# An antibody Fv against a Parabacteroides DUF3791 protein

The target was a DUF3791 domain-containing protein from Parabacteroides. Its binding site was a mostly helical surface on which acidic side chains lay beside hydrophobic ones.

Target sequence: MTLEEKKMEFVVFCIENVAEQLNELPENIYSRLNNLGLIDDLLFDCYEVLHTQSKQHITEDIILALKNREKGEISQ

Starting antibody Fv: VH: QVQLVQSGAEVKKPGASVKVSCKAFGYTFTLVLMHWVRQAPGQGLEWVGWIFPFARETRYAQKFQGRVTMTRDTSISTAYMELSRLRSDDTAVYYCARRVFDPNLPRYSWGQGTMVTVSS VL: DIQMTQSPSSVSASVGDRVTIACQASQYVSNRVNWYQQRPGKAPQLLIYKASNLQSGVPSRFSGSGSGTDFTLTINSLQPEDFATYYCQQGFSLPLTFGGGTKLEIK

Every binding effect described here, like every structure, was predicted by computation and not measured. Antibody residues are marked heavy or light and numbered sequentially along each chain, without a standard antibody scheme. Each variant was made from, and compared with, the working design, the best one up to that point.

## Heavy-chain loops at the edge of the site

The first variant changed heavy Leu105 to Ile, at a CDR-H3 position with no consistent target contact. It ranked lower and was set aside. No reliable bound structure emerged, and the contacts did not explain the decline, although branching closer to the backbone may have altered the shape of the loop.

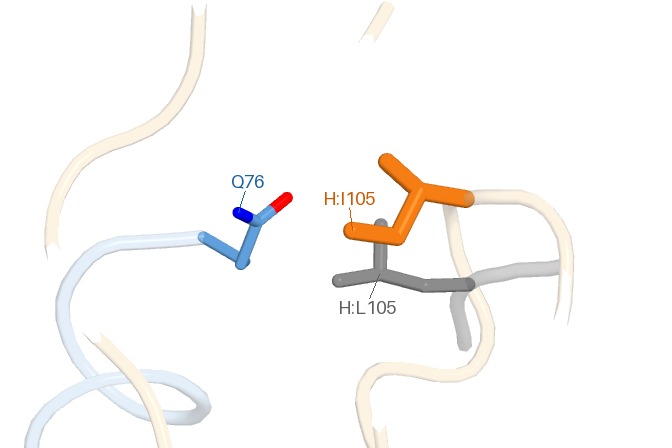
Heavy Leu105 to Ile near target Gln76, with the old side chain in gray, the new one in orange and the target in blue. Each close-up shows one of several predicted models, with close polar atoms joined by dashes; a bond that most other predictions lack is treated as absent in the text.

In CDR-H2, heavy Arg56 to Tyr replaced a residue that formed a salt bridge with target Asp61. The variant was predicted to bind worse, and its placement on the target was uncertain. Tyrosine can donate a hydrogen bond but carries no positive charge, so loss of the ion pair was the likely cause.

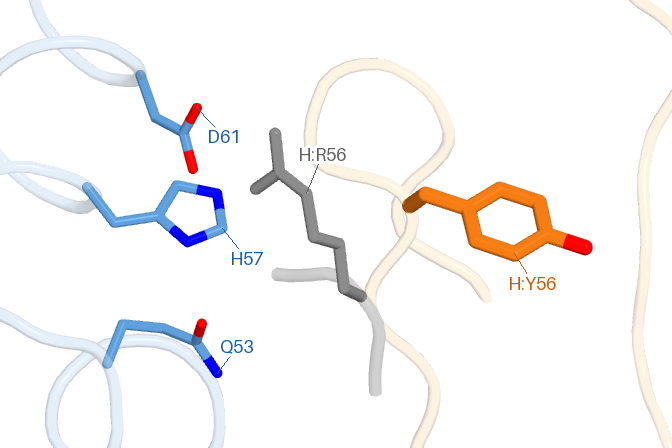
Heavy Arg56 to Tyr, with target Gln53, His57 and Asp61.

## The acidic patch and its surroundings

Light Lys50 to Asn altered a CDR-L2 residue that made salt bridges with target Asp40, Asp41 and Asp45. This variant ranked far lower and gave no dependable model of the complex. Clustered carboxylates favor a nearby positive charge, and a short, neutral amide probably could neither reach them as well nor offset their charge.

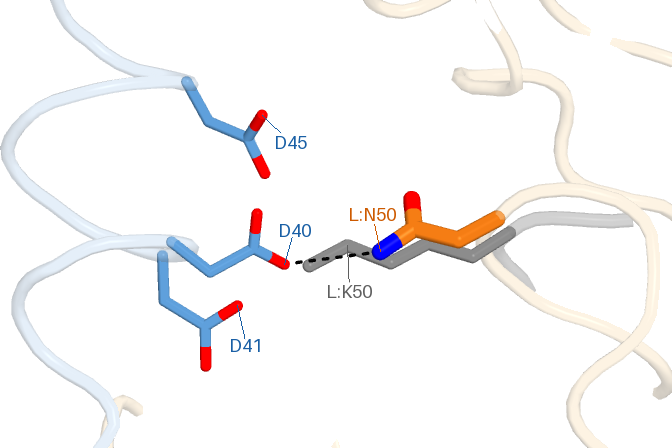
Light Lys50 to Asn, with target Asp40, Asp41 and Asp45.

Light Leu94, in CDR-L3, rested against target Glu48 and hydrogen-bonded to it through the backbone. Changing Leu94 to Lys made the design rank far worse, and the new contacts could not be assigned. Lysine beside glutamate looks attractive on paper, but the position may have depended on the compact nonpolar shape of leucine.

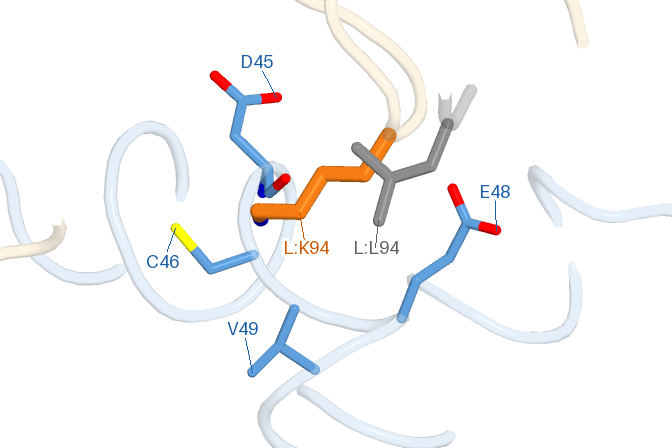
Light Leu94 to Lys, overlaid on the earlier design's pose, with target Asp45, Cys46, Glu48 and Val49.

In the same loop, light Phe92 to Ser removed a ring that lay against target Leu3, Glu4 and Lys7, at a position whose backbone also bonded to that lysine. Predicted binding was far worse, with no trustworthy bound arrangement. Even charged residues offer carbon chains for a ring to cover, and serine was presumably too small to cover them.

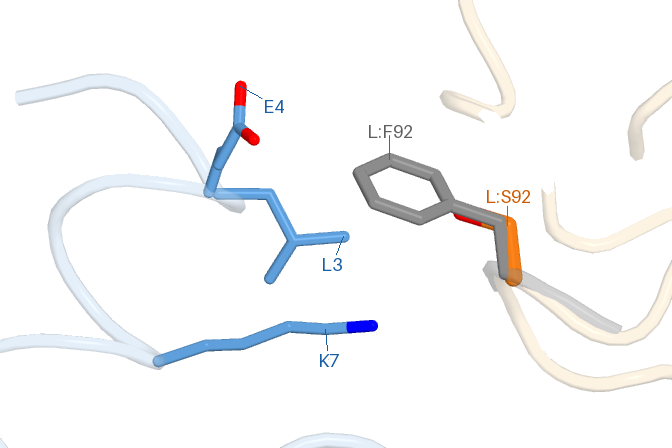
Light Phe92 to Ser, overlaid on the earlier design's pose, with target Leu3, Glu4 and Lys7.

The next variant combined heavy Pro103 to Trp with light Arg32 to Trp. The proline had touched target Leu36, while the arginine had paired with target Asp40 and Asp45 and leaned on Phe44. The combination ranked far lower and could not be placed reliably. Lost charge pairing or crowding by either indole could have been responsible, but the effects were not separable.

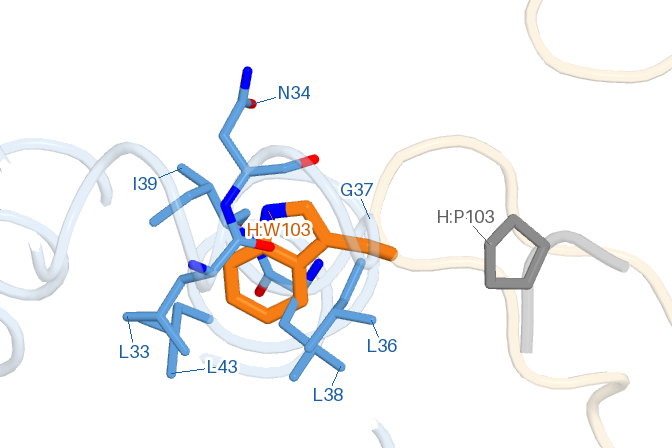
Heavy Pro103 to Trp, overlaid on the earlier design's pose, with target residues including Leu36, Gly37 and Leu38.

## CDR-H3 and the neighboring light-chain loops

Still on the starting design, heavy Phe101 to Ile was combined with light Ser30 to Leu. The phenylalanine had contacted target Asp41, Leu42 and Cys46, with a backbone hydrogen bond to Arg69, whereas the serine had only grazed target Glu4. This variant ranked far higher and became the working design.

Heavy Ile101 kept those contacts except target Cys46, which heavy Leu33 now met, and light Leu30 settled against target Phe44. Heavy Arg99 gained a salt bridge to target Asp45. Against this, heavy Glu57 approached the like charge of target Asp61, and heavy Phe29, Leu31 and Ala55 lost contacts with target Arg69, Leu42 and Gln53, respectively. Added hydrophobic packing and an easier fit for CDR-H3 plausibly outweighed these costs, although neither substitution could be credited alone.

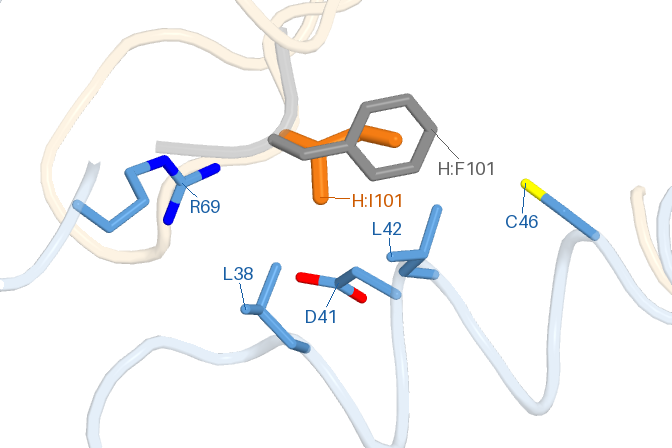
Heavy Phe101 to Ile, with target Leu38, Asp41, Leu42, Cys46 and Arg69.

Light Leu94 to Phe put an aromatic ring at the position touching target Glu48. The variant was predicted to bind far worse. The new residue kept both the packing and the backbone hydrogen bond, but heavy Phe52 lost target Cys46. Heavy Arg59 traded its bond to the backbone of target Glu48 for a salt bridge, and heavy Glu57 moved away from target Asp61. Since those two shifts did not look harmful, the explanation was tentative: the larger ring may have disturbed the seating of CDR-H2.

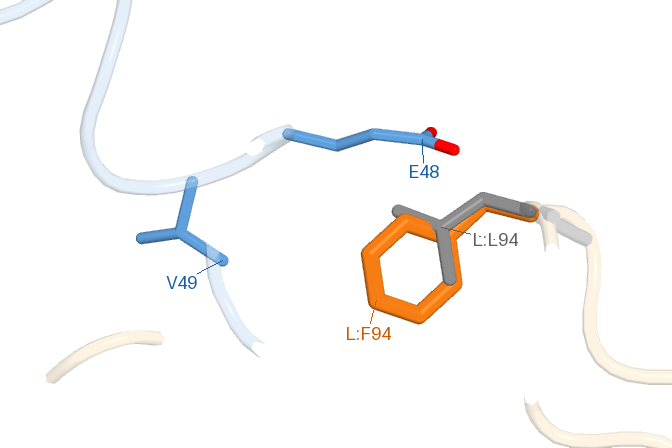
Light Leu94 to Phe, with target Glu48 and Val49.

Heavy Val100 to Ser changed a CDR-H3 residue that had no lasting contact with the target. It ranked better and was carried forward. Serine made no such contact either, yet heavy Phe54 now packed against target Leu42 and Leu50, and the backbone of heavy Ala55 again bonded to target Gln53. Heavy Leu31 lost target Ala65, while heavy Glu57 drew away from target Asp61. The benefit was probably indirect, with a smaller, unbranched residue letting adjacent loops settle differently.

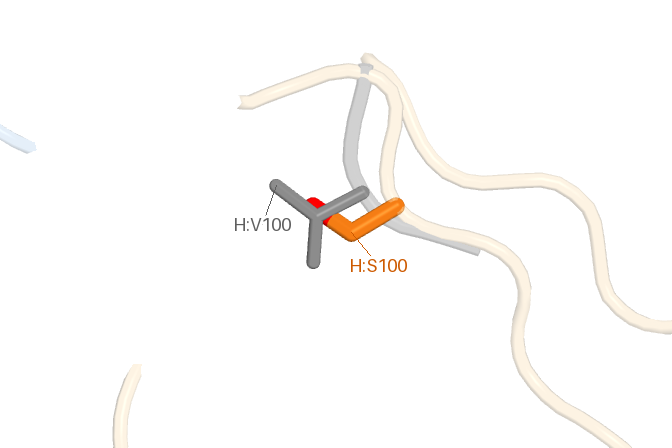
Heavy Val100 to Ser, with no target residue near enough to be drawn.

Light Leu94 to Arg again replaced the leucine lying against target Glu48. The design ranked far worse, and its binding geometry was unresolved. Lysine, phenylalanine and arginine differ in chemistry but are all longer or bulkier than leucine, which suggested that fit mattered more here than an opportunity for charge pairing.

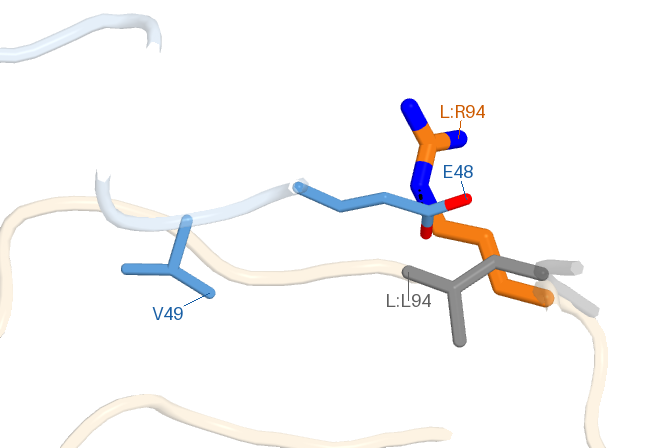
Light Leu94 to Arg, with target Glu48 and Val49.

Light Arg32 to Ile changed, on its own, the CDR-L1 residue that bridged target Asp40 and Asp45 and touched Phe44. It ranked far lower, leaving no credible bound structure. Isoleucine might suit an aromatic neighbor, but it offers nothing to carboxylates, and that was the likely deficit.

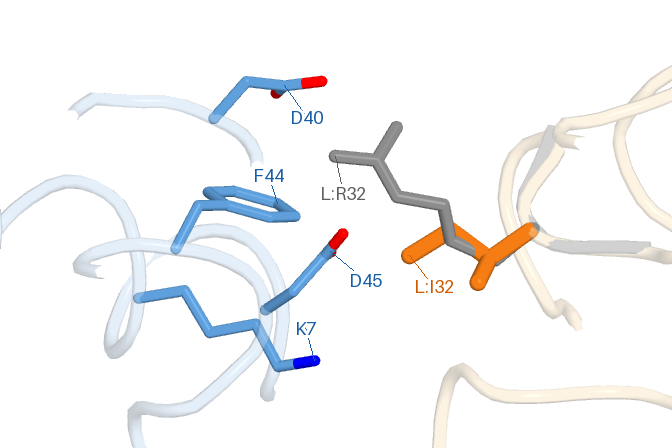
Light Arg32 to Ile, overlaid on the earlier design's pose, with target Lys7, Asp40, Phe44 and Asp45.

Heavy Phe54 to Tyr was paired with heavy Ile101 to Glu. The phenylalanine had lain against target Leu42, Leu50 and Asp61, and the isoleucine against target Asp41 and Leu42. The pair was predicted to bind far worse, and no new contacts could be trusted. Both substitutions brought polar groups toward leucines, and the glutamate may also have been repelled by target Asp41, but their shares in the loss were unknown.

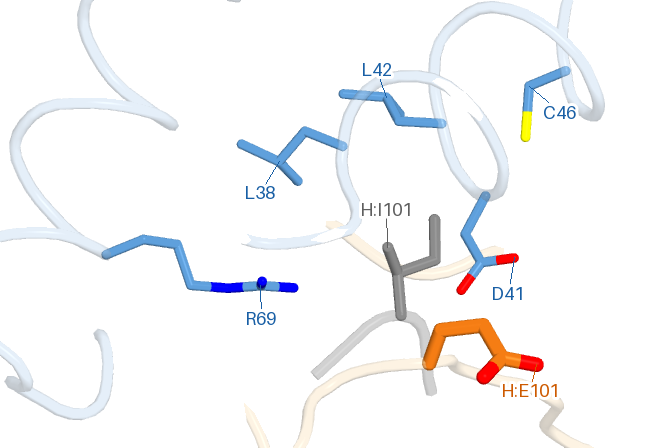
Heavy Ile101 to Glu, overlaid on the earlier design's pose, with target Leu38, Asp41, Leu42, Cys46 and Arg69.

## The flanks of the interface

Heavy Thr28 to Gln lengthened a CDR-H1 residue that only brushed target Ile74 and Ser75. The ranking was essentially unchanged, so threonine stayed. Glutamine found no regular partner, as might be expected at an exposed position beside the target's terminal loop.

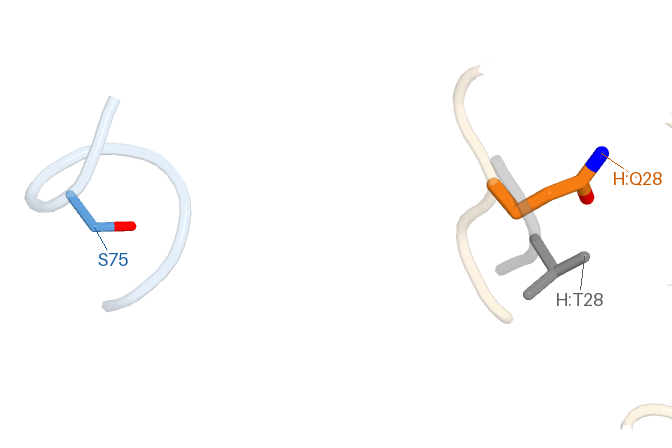
Heavy Thr28 to Gln, with target Ser75.

Heavy Thr28 to Asp, at that same peripheral position, was then combined with light Phe92 to Tyr. The phenylalanine by now covered target Phe44 as well as Leu3, Glu4 and Lys7. The variant ranked about level with the working design and was not adopted.

Heavy Asp28 made no persistent contact. Light Tyr92 lost target Phe44 but kept the other packing and the backbone bond to Lys7, and added a hydrogen bond to the backbone of target Glu4. Elsewhere, heavy Phe54 reached target Ile58 and heavy Glu57 bonded to target Gln53. Retaining the ring apparently preserved what serine had lost, while the new hydrogen bonds may merely have replaced bonds to water.

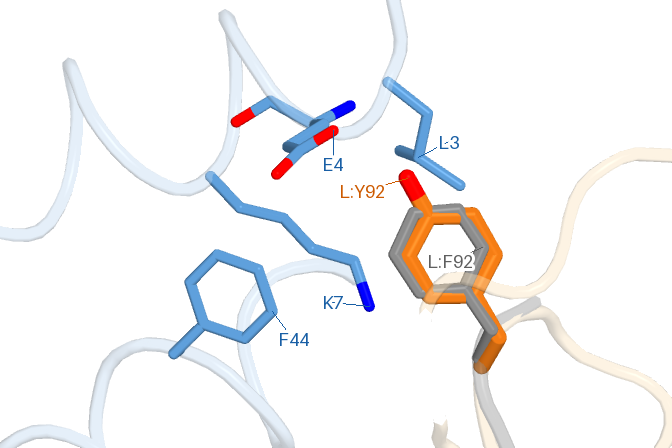
Light Phe92 to Tyr, with target Leu3, Glu4, Lys7 and Phe44.

Light Arg32 to Val placed a small, branched residue where arginine had engaged target Asp40, Phe44 and Asp45. It ranked far worse, and the complex could not be modelled with confidence. The agreement with isoleucine strengthened the inference that hydrophobic character could not replace the reach and charge of arginine.

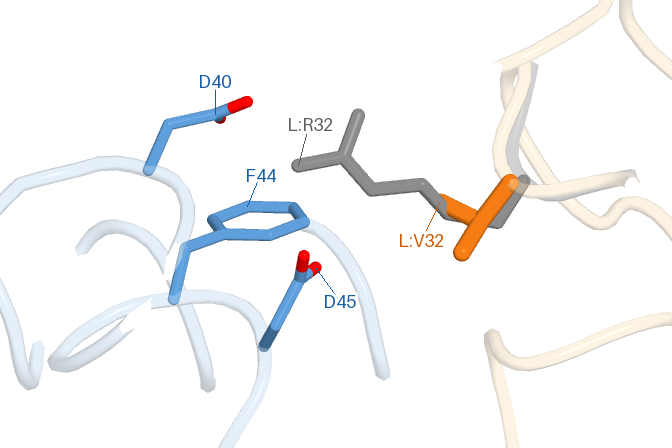
Light Arg32 to Val, overlaid on the earlier design's pose, with target Asp40, Phe44 and Asp45.

## The heavy-chain center of the interface

Heavy Trp50 to Ile reduced a large CDR-H2 side chain that touched target Val49. The variant ranked higher and became the working design. Isoleucine had no steady contact of its own, but heavy Arg59 gained a hydrogen bond to target Thr52. Removing the indole may have given its neighbors room that was worth more than the direct contact.

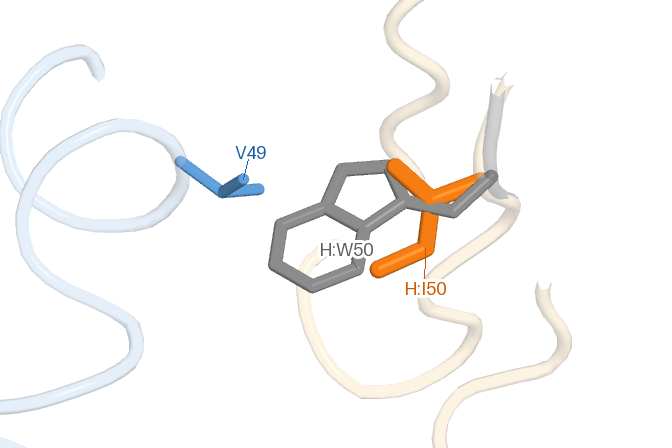
Heavy Trp50 to Ile, with target Val49.

Heavy Ile101 to Arg altered the residue that sat against target Asp41 and Leu42 and bonded through its backbone to Arg69. Predicted binding became far worse. The arginine kept Leu42 and the backbone bond, but lost Asp41 and lay close to the positive charge of target Arg69. Heavy Arg56 also lost its salt bridge to target Asp61. Repulsion was a likely contributor, and a position flanked by both charges appeared best served by a neutral side chain.

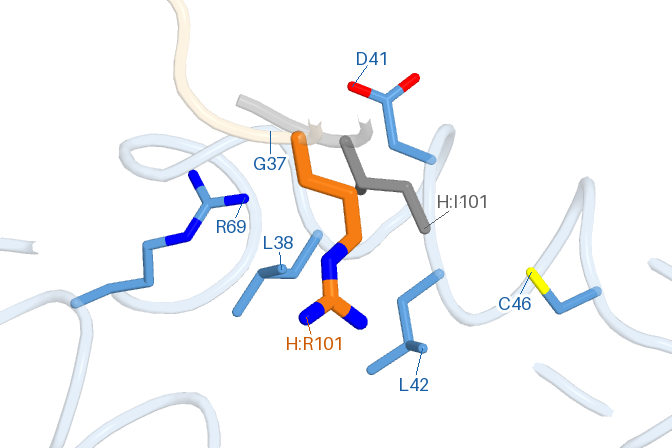
Heavy Ile101 to Arg, with target residues including Asp41, Leu42 and Arg69.

Heavy Arg56 to Leu was combined with heavy Arg99 to Phe. The former arginine had paired with target Asp61, and the latter with target Asp41 and Asp45. The variant ranked far lower. Heavy Leu56 had no stable partner, and heavy Phe99 only skimmed target Asp41. Heavy Phe52 lost target Cys46 and heavy Phe54 lost target Leu42 and Leu50, although heavy Leu31 gained packing with target Ala65 and Arg69, and heavy Glu57 with target Gln53. The salt bridges may have helped to seat the aromatic rings, but the contribution of each substitution was not isolated.

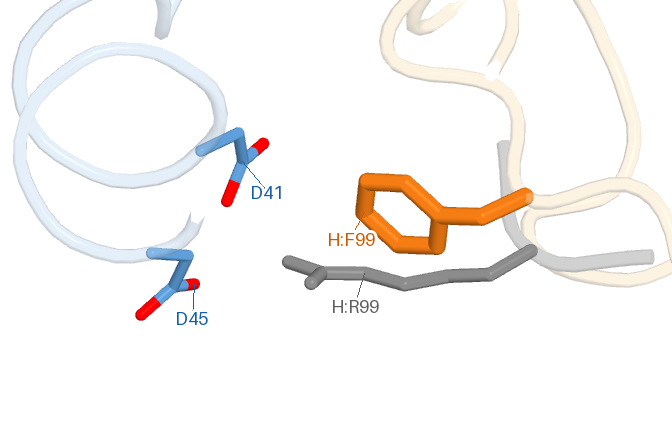
Heavy Arg99 to Phe, with target Asp41 and Asp45.

## The interface as a whole

The best design carried heavy Trp50 to Ile, heavy Val100 to Ser, heavy Phe101 to Ile and light Ser30 to Leu. It ranked far higher than the start, and its interface was predicted with confidence.

Final sequence: VH: QVQLVQSGAEVKKPGASVKVSCKAFGYTFTLVLMHWVRQAPGQGLEWVGIIFPFARETRYAQKFQGRVTMTRDTSISTAYMELSRLRSDDTAVYYCARRSIDPNLPRYSWGQGTMVTVSS VL: DIQMTQSPSSVSASVGDRVTIACQASQYVLNRVNWYQQRPGKAPQLLIYKASNLQSGVPSRFSGSGSGTDFTLTINSLQPEDFATYYCQQGFSLPLTFGGGTKLEIK

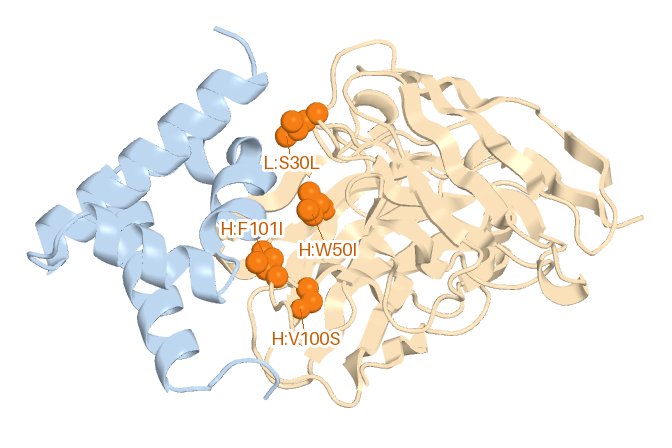
The final complex, with the target in pale blue, the antibody in pale orange and the side chains that differ from the start as orange spheres.

The predictions favored long, positive side chains facing the target's aspartates. Light Arg32, light Lys50, heavy Arg99 and heavy Arg107 surrounded target Asp40, Asp41 and Asp45, while heavy Arg56 paired with target Asp61. Every variant that removed one of these charges ranked lower, although heavy Arg107 was never varied and heavy Arg99 was changed only in a pair.

Beside the charges, the predictions favored nonpolar residues of suitable size. Heavy Phe52 and Phe54 covered the patch around target Leu42 and Leu50. Light position 92 suited an aromatic ring, and light position 94 suited leucine. Heavy Ile101 against target Leu42 and light Leu30 against target Phe44 were favored together. Smaller residues at heavy positions 50 and 100 seemed to help indirectly, and heavy Thr28 tolerated the changes tried, although it bonded to the backbone of target Ser75 and Gln76 in the final model.

The changes to avoid, on these predictions, were neutralizing the partners of the aspartates, removing the ring at light position 92, putting a longer or bulkier residue at light position 94, and placing a charge at heavy position 101. Even on this acidic surface, positive charge was favored only where the side chain also fitted its surroundings.